# Reshaping a nanobody interface with a STAS domain

The starting design was a 126-residue nanobody set against a mostly helical surface of its target, a STAS domain-containing protein from Shewanellaceae. Of its three binding loops, CDR3 made most of the contacts, with help from CDR1.

Target sequence: MAEFQNYNNYCKVTGRLARQDVVTLWPKQDTLLAAEVELMDLSALEFIDSSGIAFLFHLVEQQQQANKPLKLINPAEQLQPLIALYNLQTLFSEA

Starting nanobody: QVQLVESGGGLVQAGDSLRLSCAASGRTGRFALMGWFRQALGKEREFVAVINWSGGSTYYTDSVKGRFTISRDNAKNTVYLQMNSLKPEDTAVYYCARGSGFPDEDTYYEEDFFYWGQGTQVTVSS

The predicted pose of the binder on its target:
């Protein structure tokens, strides 16, 4: 199951983020990110599926609606087709 | 959190129409799914219809295609299920649900929905 490791304005997401992981993480979603986090680093994810991607984008959009800007960085190459297909480029930073 | 309140259930005769409403609290995002499930007495809850909030894409279980229409009113944060040509087989408790997912998936599971209403009874007499 994915872990969210917070450092100041930076959160590294590690492990696996699949459908069953999302079911487990959803009830505690408000606890995953420290208040100052502005970047979520995906470079250490071992696996993610469409449910995991939708969950991450839900978190980004929820933070933006609360005026806490959050951007994703370092998506795996396997995510690039999904980013293009769903026009999700604006959720990512080029950091 | 999200709260969902269904309304519009009741007792009708076969062939009648009925419109269900689901008022949702909280702001919806691009990846919100709103849907209807139903549970007949003695059976497992089953998927009925879903709408993607941002794009308006809809999907229906086969048994309701052509008879039921799901729609949304973003300004009122409300989802509707228009049920036409009702049959006794449609008798069930209907649940509104909200979840997260992509708009062009073919299949939706209960585990994709994280918030559920209390349900509203629809009874169709022959």
């Amino acid at each position: 199951m994915a872990e969210f490791q917070n450092y100041n304005n930076y959160c590294k997401v590690t492990g696996r983020l699949a459908r069953q992981d999302v079911v487990t993480l959803w009830p505690k979603q408000d606890t995953l990110l420290a208040a100052e986090v502005e970047l979520m680093d995906l470079s250490a994810l071992e696996f993610i599926d469409s449910s995991g991607i939708a969950f991450l984008f839900h978190l980004v959009e929820q933070q933006q609606q609360a005026n806490k800007p959050l951007k994703l960085i370092n998506p795996a190459e396997q995510l690039q087709p999904l980013i293009a297909l769903y026009n999700l480029q604006t959720l990512f930073s080029e950091a | 959190q999200v709260q969902l309140v269904e309304s519009g259930g009741g007792l009708v005769q076969a062939g009648d129409s009925l419109r269900l409403s689901c008022a949702a609290s909280g702001r919806t995002g691009r990846f919100a799914l709103m849907g209807w499930f139903r549970q007949a007495l003695g059976k497992e809850r089953e998927f009925v219809a879903v709408i993607n909030w941002s794009g308006g894409s809809t999907y229906y279980t086969d048994s309701v295609k052509g008879r039921f229409t799901i729609s949304r009113d973003n300004a009122k944060n409300t989802v509707y299920l228009q049920m036409n040509s009702l049959k006794p087989e449609d008798t069930a408790v209907y649940y509104c649900a909200r979840g997260s997912g992509f708009p062009d998936e073919d299949t939706y599971y209960e585990e994709d929905f994280f918030y559920w209403g209390q349900g509203t009874q629809v009874t169709v007499s022959s």

Every structure here, like every gain or loss in affinity, was computed rather than measured. Residues are numbered sequentially along each chain, without an antibody numbering scheme.

In CDR1, Phe31 rested on the target's Phe57, Leu88 and Leu91, while Arg30 made a backbone hydrogen bond to target Glu61. In CDR3, Phe102 lay among the target's Ser50, Ile53, Ala54, Phe57 and Tyr86. The binder's Ser100, Phe114 and Tyr115 gathered around target Trp26, and its Glu111 and Asp112 formed salt bridges with target Arg19. Each new design was made from, and compared with, the best so far, called the template.

## CDR3 near target Arg19, and the CDR1 phenylalanine

The first swap, E105Y, replaced a CDR3 glutamate that only grazed target Ser50. Predicted affinity for the variant went up, and it became the template. Tyr105 lay against the target's Arg19 and hydrogen-bonded to its Asp49 and Ser51, while binder Thr107 gained a backbone hydrogen bond to that arginine. Tyrosine probably suited the site by offering both a ring for the arginine and a hydroxyl for the polar neighbours.

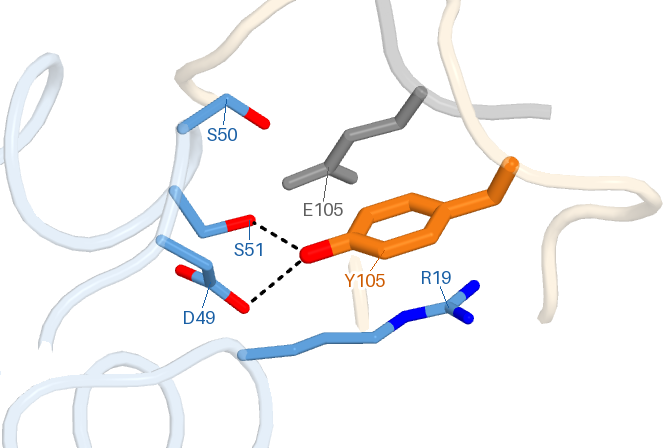
E105Y, with the old binder laid onto the new pose, the old side chain in gray, the new in orange, and target Arg19, Asp49, Ser50 and Ser51 in blue. Throughout, dashed lines are the polar contacts of just the one model drawn; the discussion ignores those that don't recur across predictions.

F31Y/Y105R changed that tyrosine together with Phe31, which now touched the target's Ala54 as well as its Phe57, Leu88 and Leu91. Modelled binding after these swaps was weaker, and neither was kept. Tyr31 reached target Glu61 but left Ala54 and Leu91, and Arg105 put a positive charge close to target Arg19. Charge repulsion and a hydroxyl in a nonpolar patch could both have contributed.

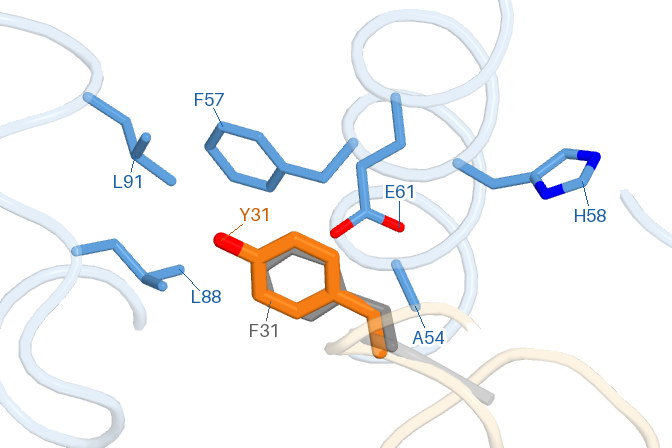
F31Y beside target Ala54, Phe57, Glu61, Leu88 and Leu91.

## CDR2 and CDR3 around target Trp26 and Tyr86

S54L/S100V replaced two serines: Ser54 in CDR2 had no lasting contact, and Ser100 in CDR3 touched target Trp26. The computed affinity conferred by the pair far exceeded the template's, so both were carried forward. Val100 met the target's Trp26 and His58, Leu54 brushed target Leu88, and binder Arg30 gained a salt bridge to target Glu61. A small nonpolar branch plausibly fitted between the two rings better than a hydroxyl, although neither swap was tried alone.

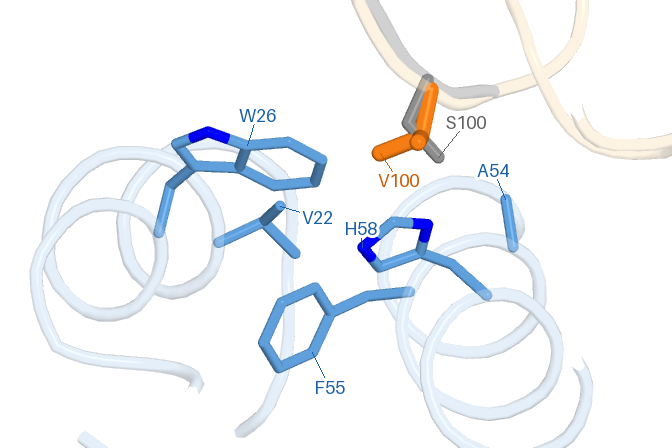
S100V among target Val22, Trp26, Ala54, Phe55 and His58.

N52L/D112E altered Asn52, a CDR2 residue without a steady partner, and Asp112, which was salt-bridged to target Arg19. With these swaps, the modelled nanobody appeared to bind much more tightly, and it became the template. Leu52 and the nearby Leu54 both settled against target Tyr86, while binder Phe102 reached target Leu82. Glu112 kept the salt bridge and also lay along the arginine. The nonpolar cover on the tyrosine, the longer reach of glutamate, or both may explain the gain.

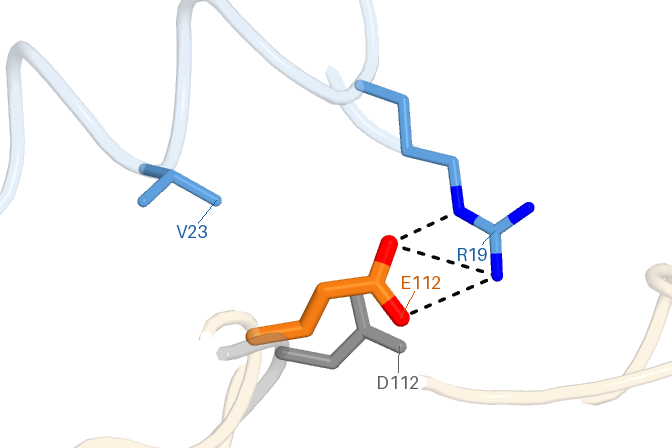
D112E beside target Arg19 and Val23.

## The two phenylalanines at target Phe57

R30T/F31Y changed adjacent CDR1 residues, the arginine paired with target Glu61 and the ring resting on target Phe57, Leu88 and Leu91. Where these swaps were made, predicted affinity slipped, and the template stood. Thr30 hydrogen-bonded to the glutamate but could not form a salt bridge. Tyr31 retained the old ring's partners, while binder Leu54 left target Tyr86. The missing charge pair was one plausible cost.

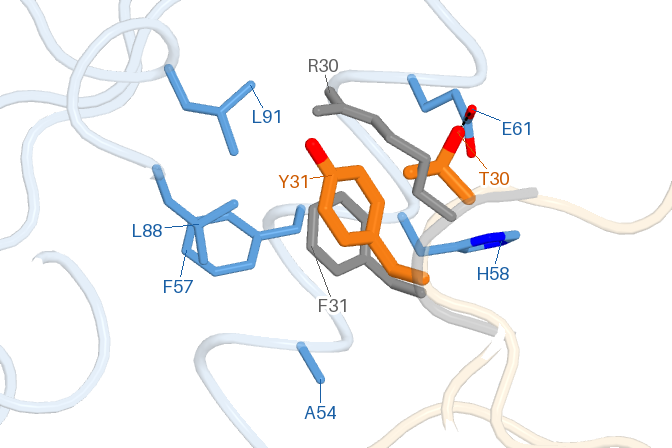
R30T/F31Y with target Phe57, His58, Glu61, Leu88 and Leu91.

F102L/Y108R replaced Phe102, seated among the target's Ser50, Ala54, Phe57, Leu82 and Tyr86, and Tyr108, which skimmed target Arg19. In silico, affinity declined sharply relative to the template, and the design was dropped. Leu102 touched target Ile53, Ala54 and Leu82 but neither aromatic ring, and Arg108 found no stable partner. Leucine may have been too small to span the site, though the second swap could also have mattered.

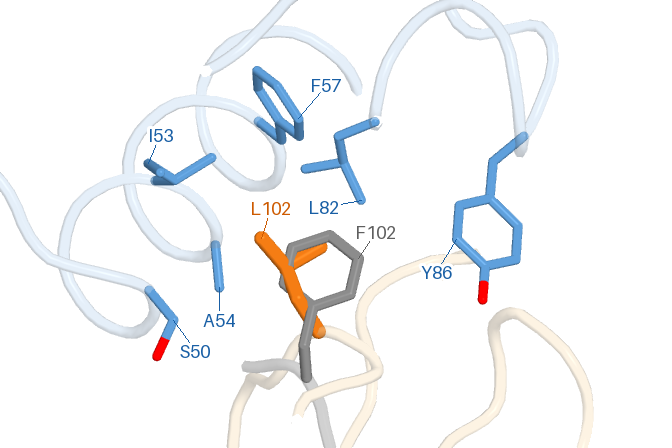
F102L among target Ser50, Ile53, Ala54, Phe57, Leu82 and Tyr86.

F102M/Y105Q changed the same phenylalanine along with Tyr105, the partner of target Arg19, Asp49 and Ser51. Predicted affinity for this variant went down, so the template was retained. Met102 preserved most of the ring's contacts but, like leucine, missed target Tyr86. Gln105 merely rested against target Ser50. Flexible chains seemed to be incomplete substitutes for the two rings.

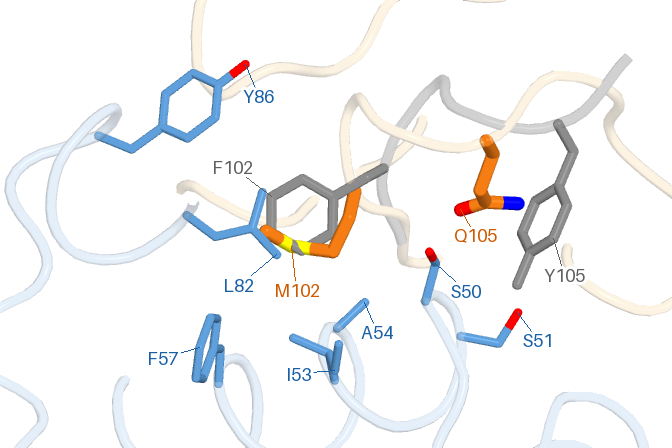
F102M/Y105Q with target Ser50, Ser51, Phe57, Leu82 and Tyr86.

## The polar site at target Ser51 and the nonpolar patches

F31G/Y105W removed the side chain lying on target Phe57, Leu88 and Leu91, and enlarged the ring beside target Arg19. Computed binding afterwards was far weaker, and both swaps were discarded. Trp105 stayed with the tyrosine's partners, although without the hydrogen bond to target Asp49. Gly31 scarcely reached target Ala54, so the vacated hydrophobic patch was a likely part of the loss.

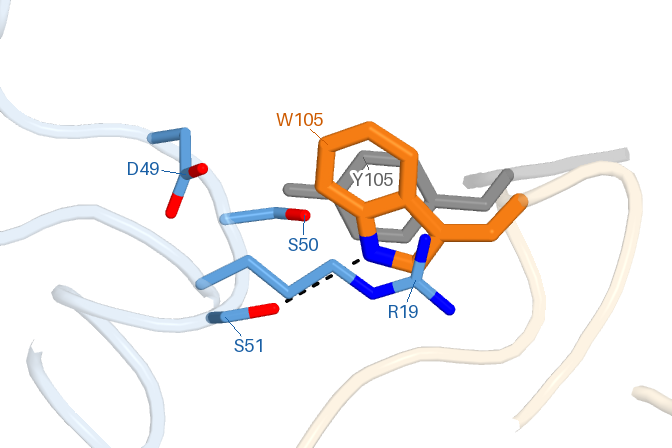
Y105W beside target Arg19, Asp49, Ser50 and Ser51.

V100W/Y105E enlarged Val100, by now touching target Trp26, Ala54 and His58, and returned the hydrogen-bonding Tyr105 to glutamate. The expected affinity trailed the template's by a wide margin, and the pair was set aside. Trp100 kept the target's two rings but lost its Ala54, gaining no partner for the added bulk. Glu105 held only a hydrogen bond to target Ser51. Undoing the earlier tyrosine swap probably hurt, which left tryptophan's own effect uncertain.

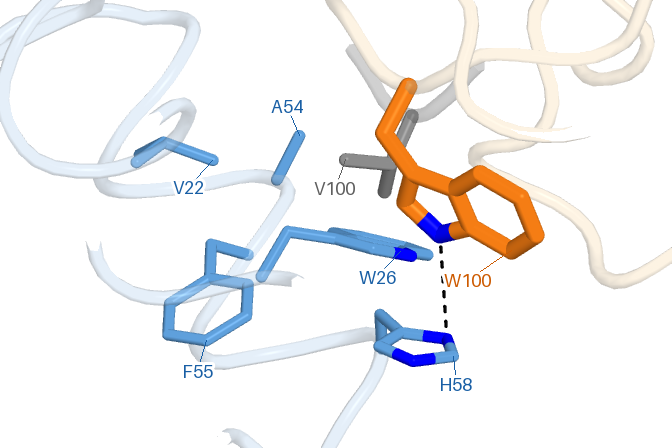
V100W among target Val22, Trp26, Ala54, Phe55 and His58.

F31A/T107Y trimmed the CDR1 ring on the target's Phe57 patch and replaced Thr107, which had a backbone hydrogen bond to target Arg19. With this pair, the binder was predicted to hold the target far less tightly, and the template stayed. Tyr107 kept the backbone bond, but Ala31 touched only target Ala54. A methyl group presumably could not cover the surface that the ring had.

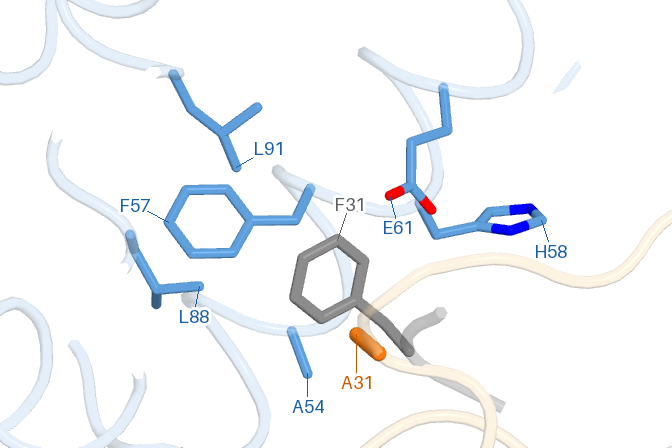
F31A beside target Ala54, Phe57, Leu88 and Leu91.

F31Y/Y105V added a hydroxyl to that same CDR1 ring and removed the tyrosine bonded to target Asp49 and Ser51. Where these swaps were made, modelled affinity fell steeply, and neither was adopted. Tyr31 traded target Leu91 for Glu61. Val105 still touched target Arg19, but its side chain could form no hydrogen bonds, suggesting that nonpolar contact alone served this site poorly.

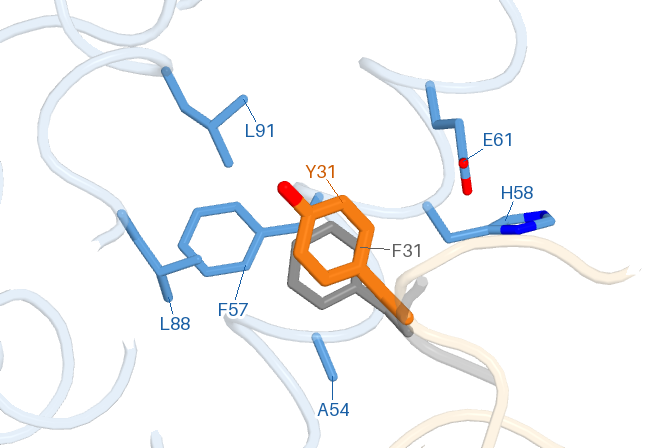
F31Y with target Phe57, Glu61, Leu88 and Leu91.

## Along CDR3 and its neighbouring loops

D104Y/F114I changed Asp104, hydrogen-bonded to target Ser50, and Phe114, which lay on target Val23 and Trp26. In silico, the variant's affinity dropped far below the template's, and it was rejected. The binder could not be placed reliably on the target, so no contacts were available to explain the result.

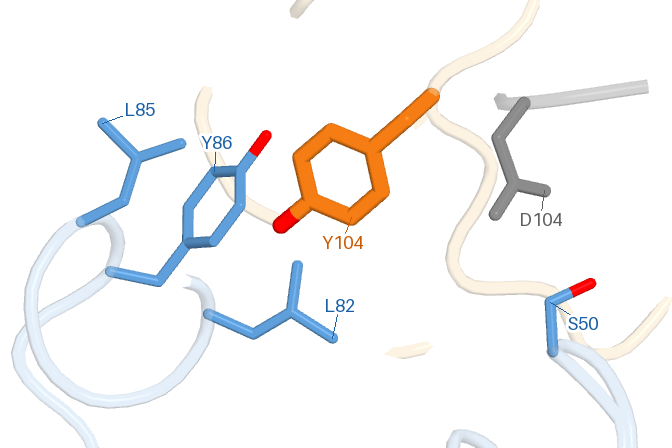
D104Y with target Ser50, Leu82, Leu85 and Tyr86.

L52M/Y105D replaced the CDR2 leucine on target Tyr86 and the CDR3 tyrosine on target Arg19, Asp49 and Ser51. Predicted affinity went down greatly, leaving the template unchanged. Met52 made only glancing contact with the target's tyrosine, and Asp105 had no consistent partner. Aspartate was probably too short to bridge its site, and target Asp49 may have repelled it.

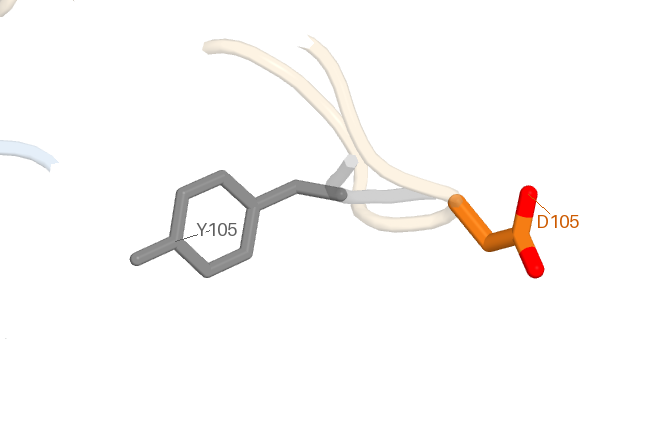
Y105D, with the old binder laid onto the new pose and no target residue near enough to draw.

Y108M, a single swap, replaced a CDR3 tyrosine that hardly touched target Arg19. Binding after it was predicted to be much weaker, so tyrosine stayed. Met108 made no steady contact, binder Asp104 lost its bond to target Ser50, and binder Tyr105 lost its hold on target Arg19 and Asp49. The old ring's direct contact did not explain so large an effect; it may have braced the loop and positioned its neighbours.

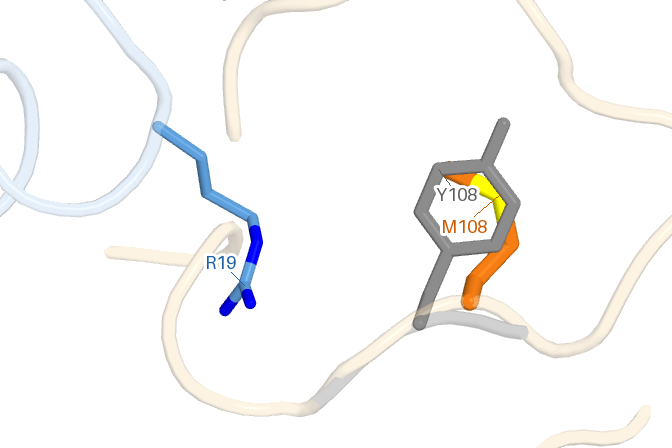
Y108M beside target Arg19.

F31M/P103I exchanged the ring on target Phe57, Leu88 and Leu91, and a CDR3 proline in light contact with target Tyr86. The computed affinity conferred by these swaps lagged far behind the template's, and they were not kept. Met31 touched the target's Ala54, Phe57 and His58 but neither leucine, while Ile103 lacked a stable contact. Poorer coverage of the patch and the loss of proline's backbone restraint were both plausible causes.

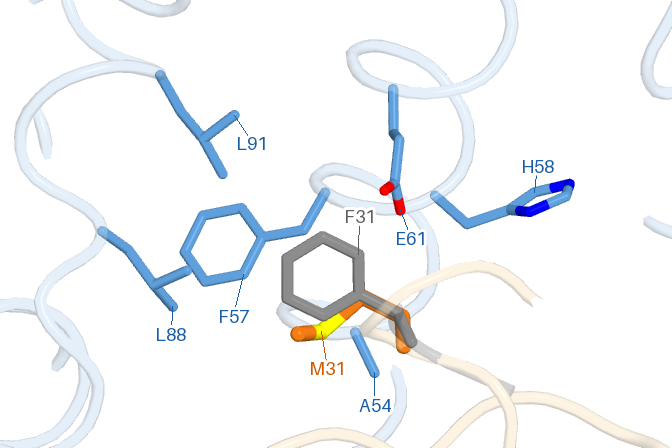
F31M among target Ala54, Phe57, His58, Leu88 and Leu91.

D104M/Y105E replaced the neighbours that hydrogen-bonded to the target's Asp49, Ser50 and Ser51. With this pair, the modelled binder appeared to bind less tightly, and the template remained. Met104 nestled against target Ser50, Ile53 and Leu82, while Glu105 bonded to that serine and lost all the tyrosine's partners. The added nonpolar contact apparently did not make up for the disrupted polar network.

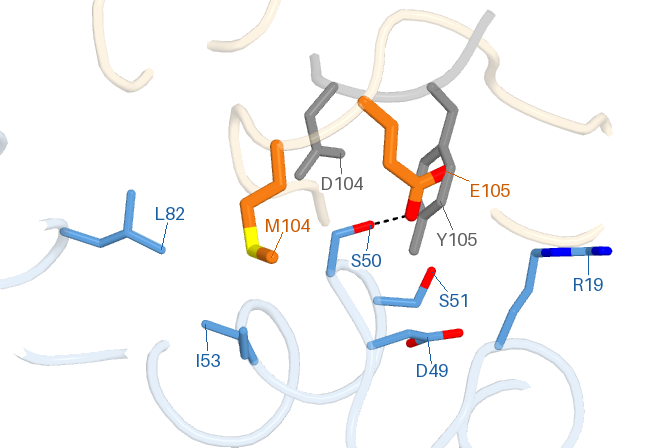
D104M/Y105E with target Arg19, Asp49, Ser50, Ser51, Ile53 and Leu82.

## The whole interface

The best design overall was N52L/S54L/S100V/E105Y/D112E. Its predicted affinity was far above the starting design's, and its interface was modelled with confidence.

Final nanobody: QVQLVESGGGLVQAGDSLRLSCAASGRTGRFALMGWFRQALGKEREFVAVILWLGGSTYYTDSVKGRFTISRDNAKNTVYLQMNSLKPEDTAVYYCARGVGFPDYDTYYEEEFFYWGQGTQVTVSS

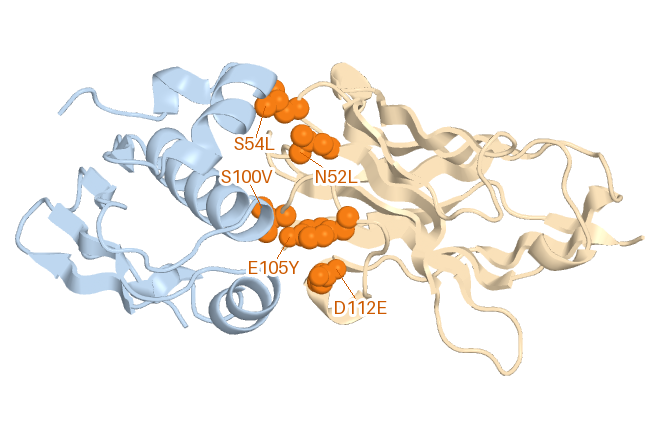
The final complex, with the target in pale blue, the binder in pale orange and the side chains that differ from the start as orange spheres.

On the target's nonpolar surface, the predictions favored phenylalanine at binder positions 31 and 102, both meeting target Phe57. They also favored leucines at binder positions 52 and 54 against target Tyr86, and a compact valine at 100 between target Trp26 and His58. At the polar sites, they favored a binder with Tyr105 spanning target Arg19, Asp49 and Ser51, Asp104 bonded to target Ser50, Glu112 paired with target Arg19, and Arg30 paired with target Glu61.

The predictions argued against shrinking either phenylalanine or trading it for methionine, adding a hydroxyl at binder position 31, or putting a charged or short side chain at 105. They also favored keeping binder Tyr108 despite its slight contact. Only E105Y and Y108M were tried alone, so those two tyrosines had the most direct support, while the other preferences were inferred from paired swaps.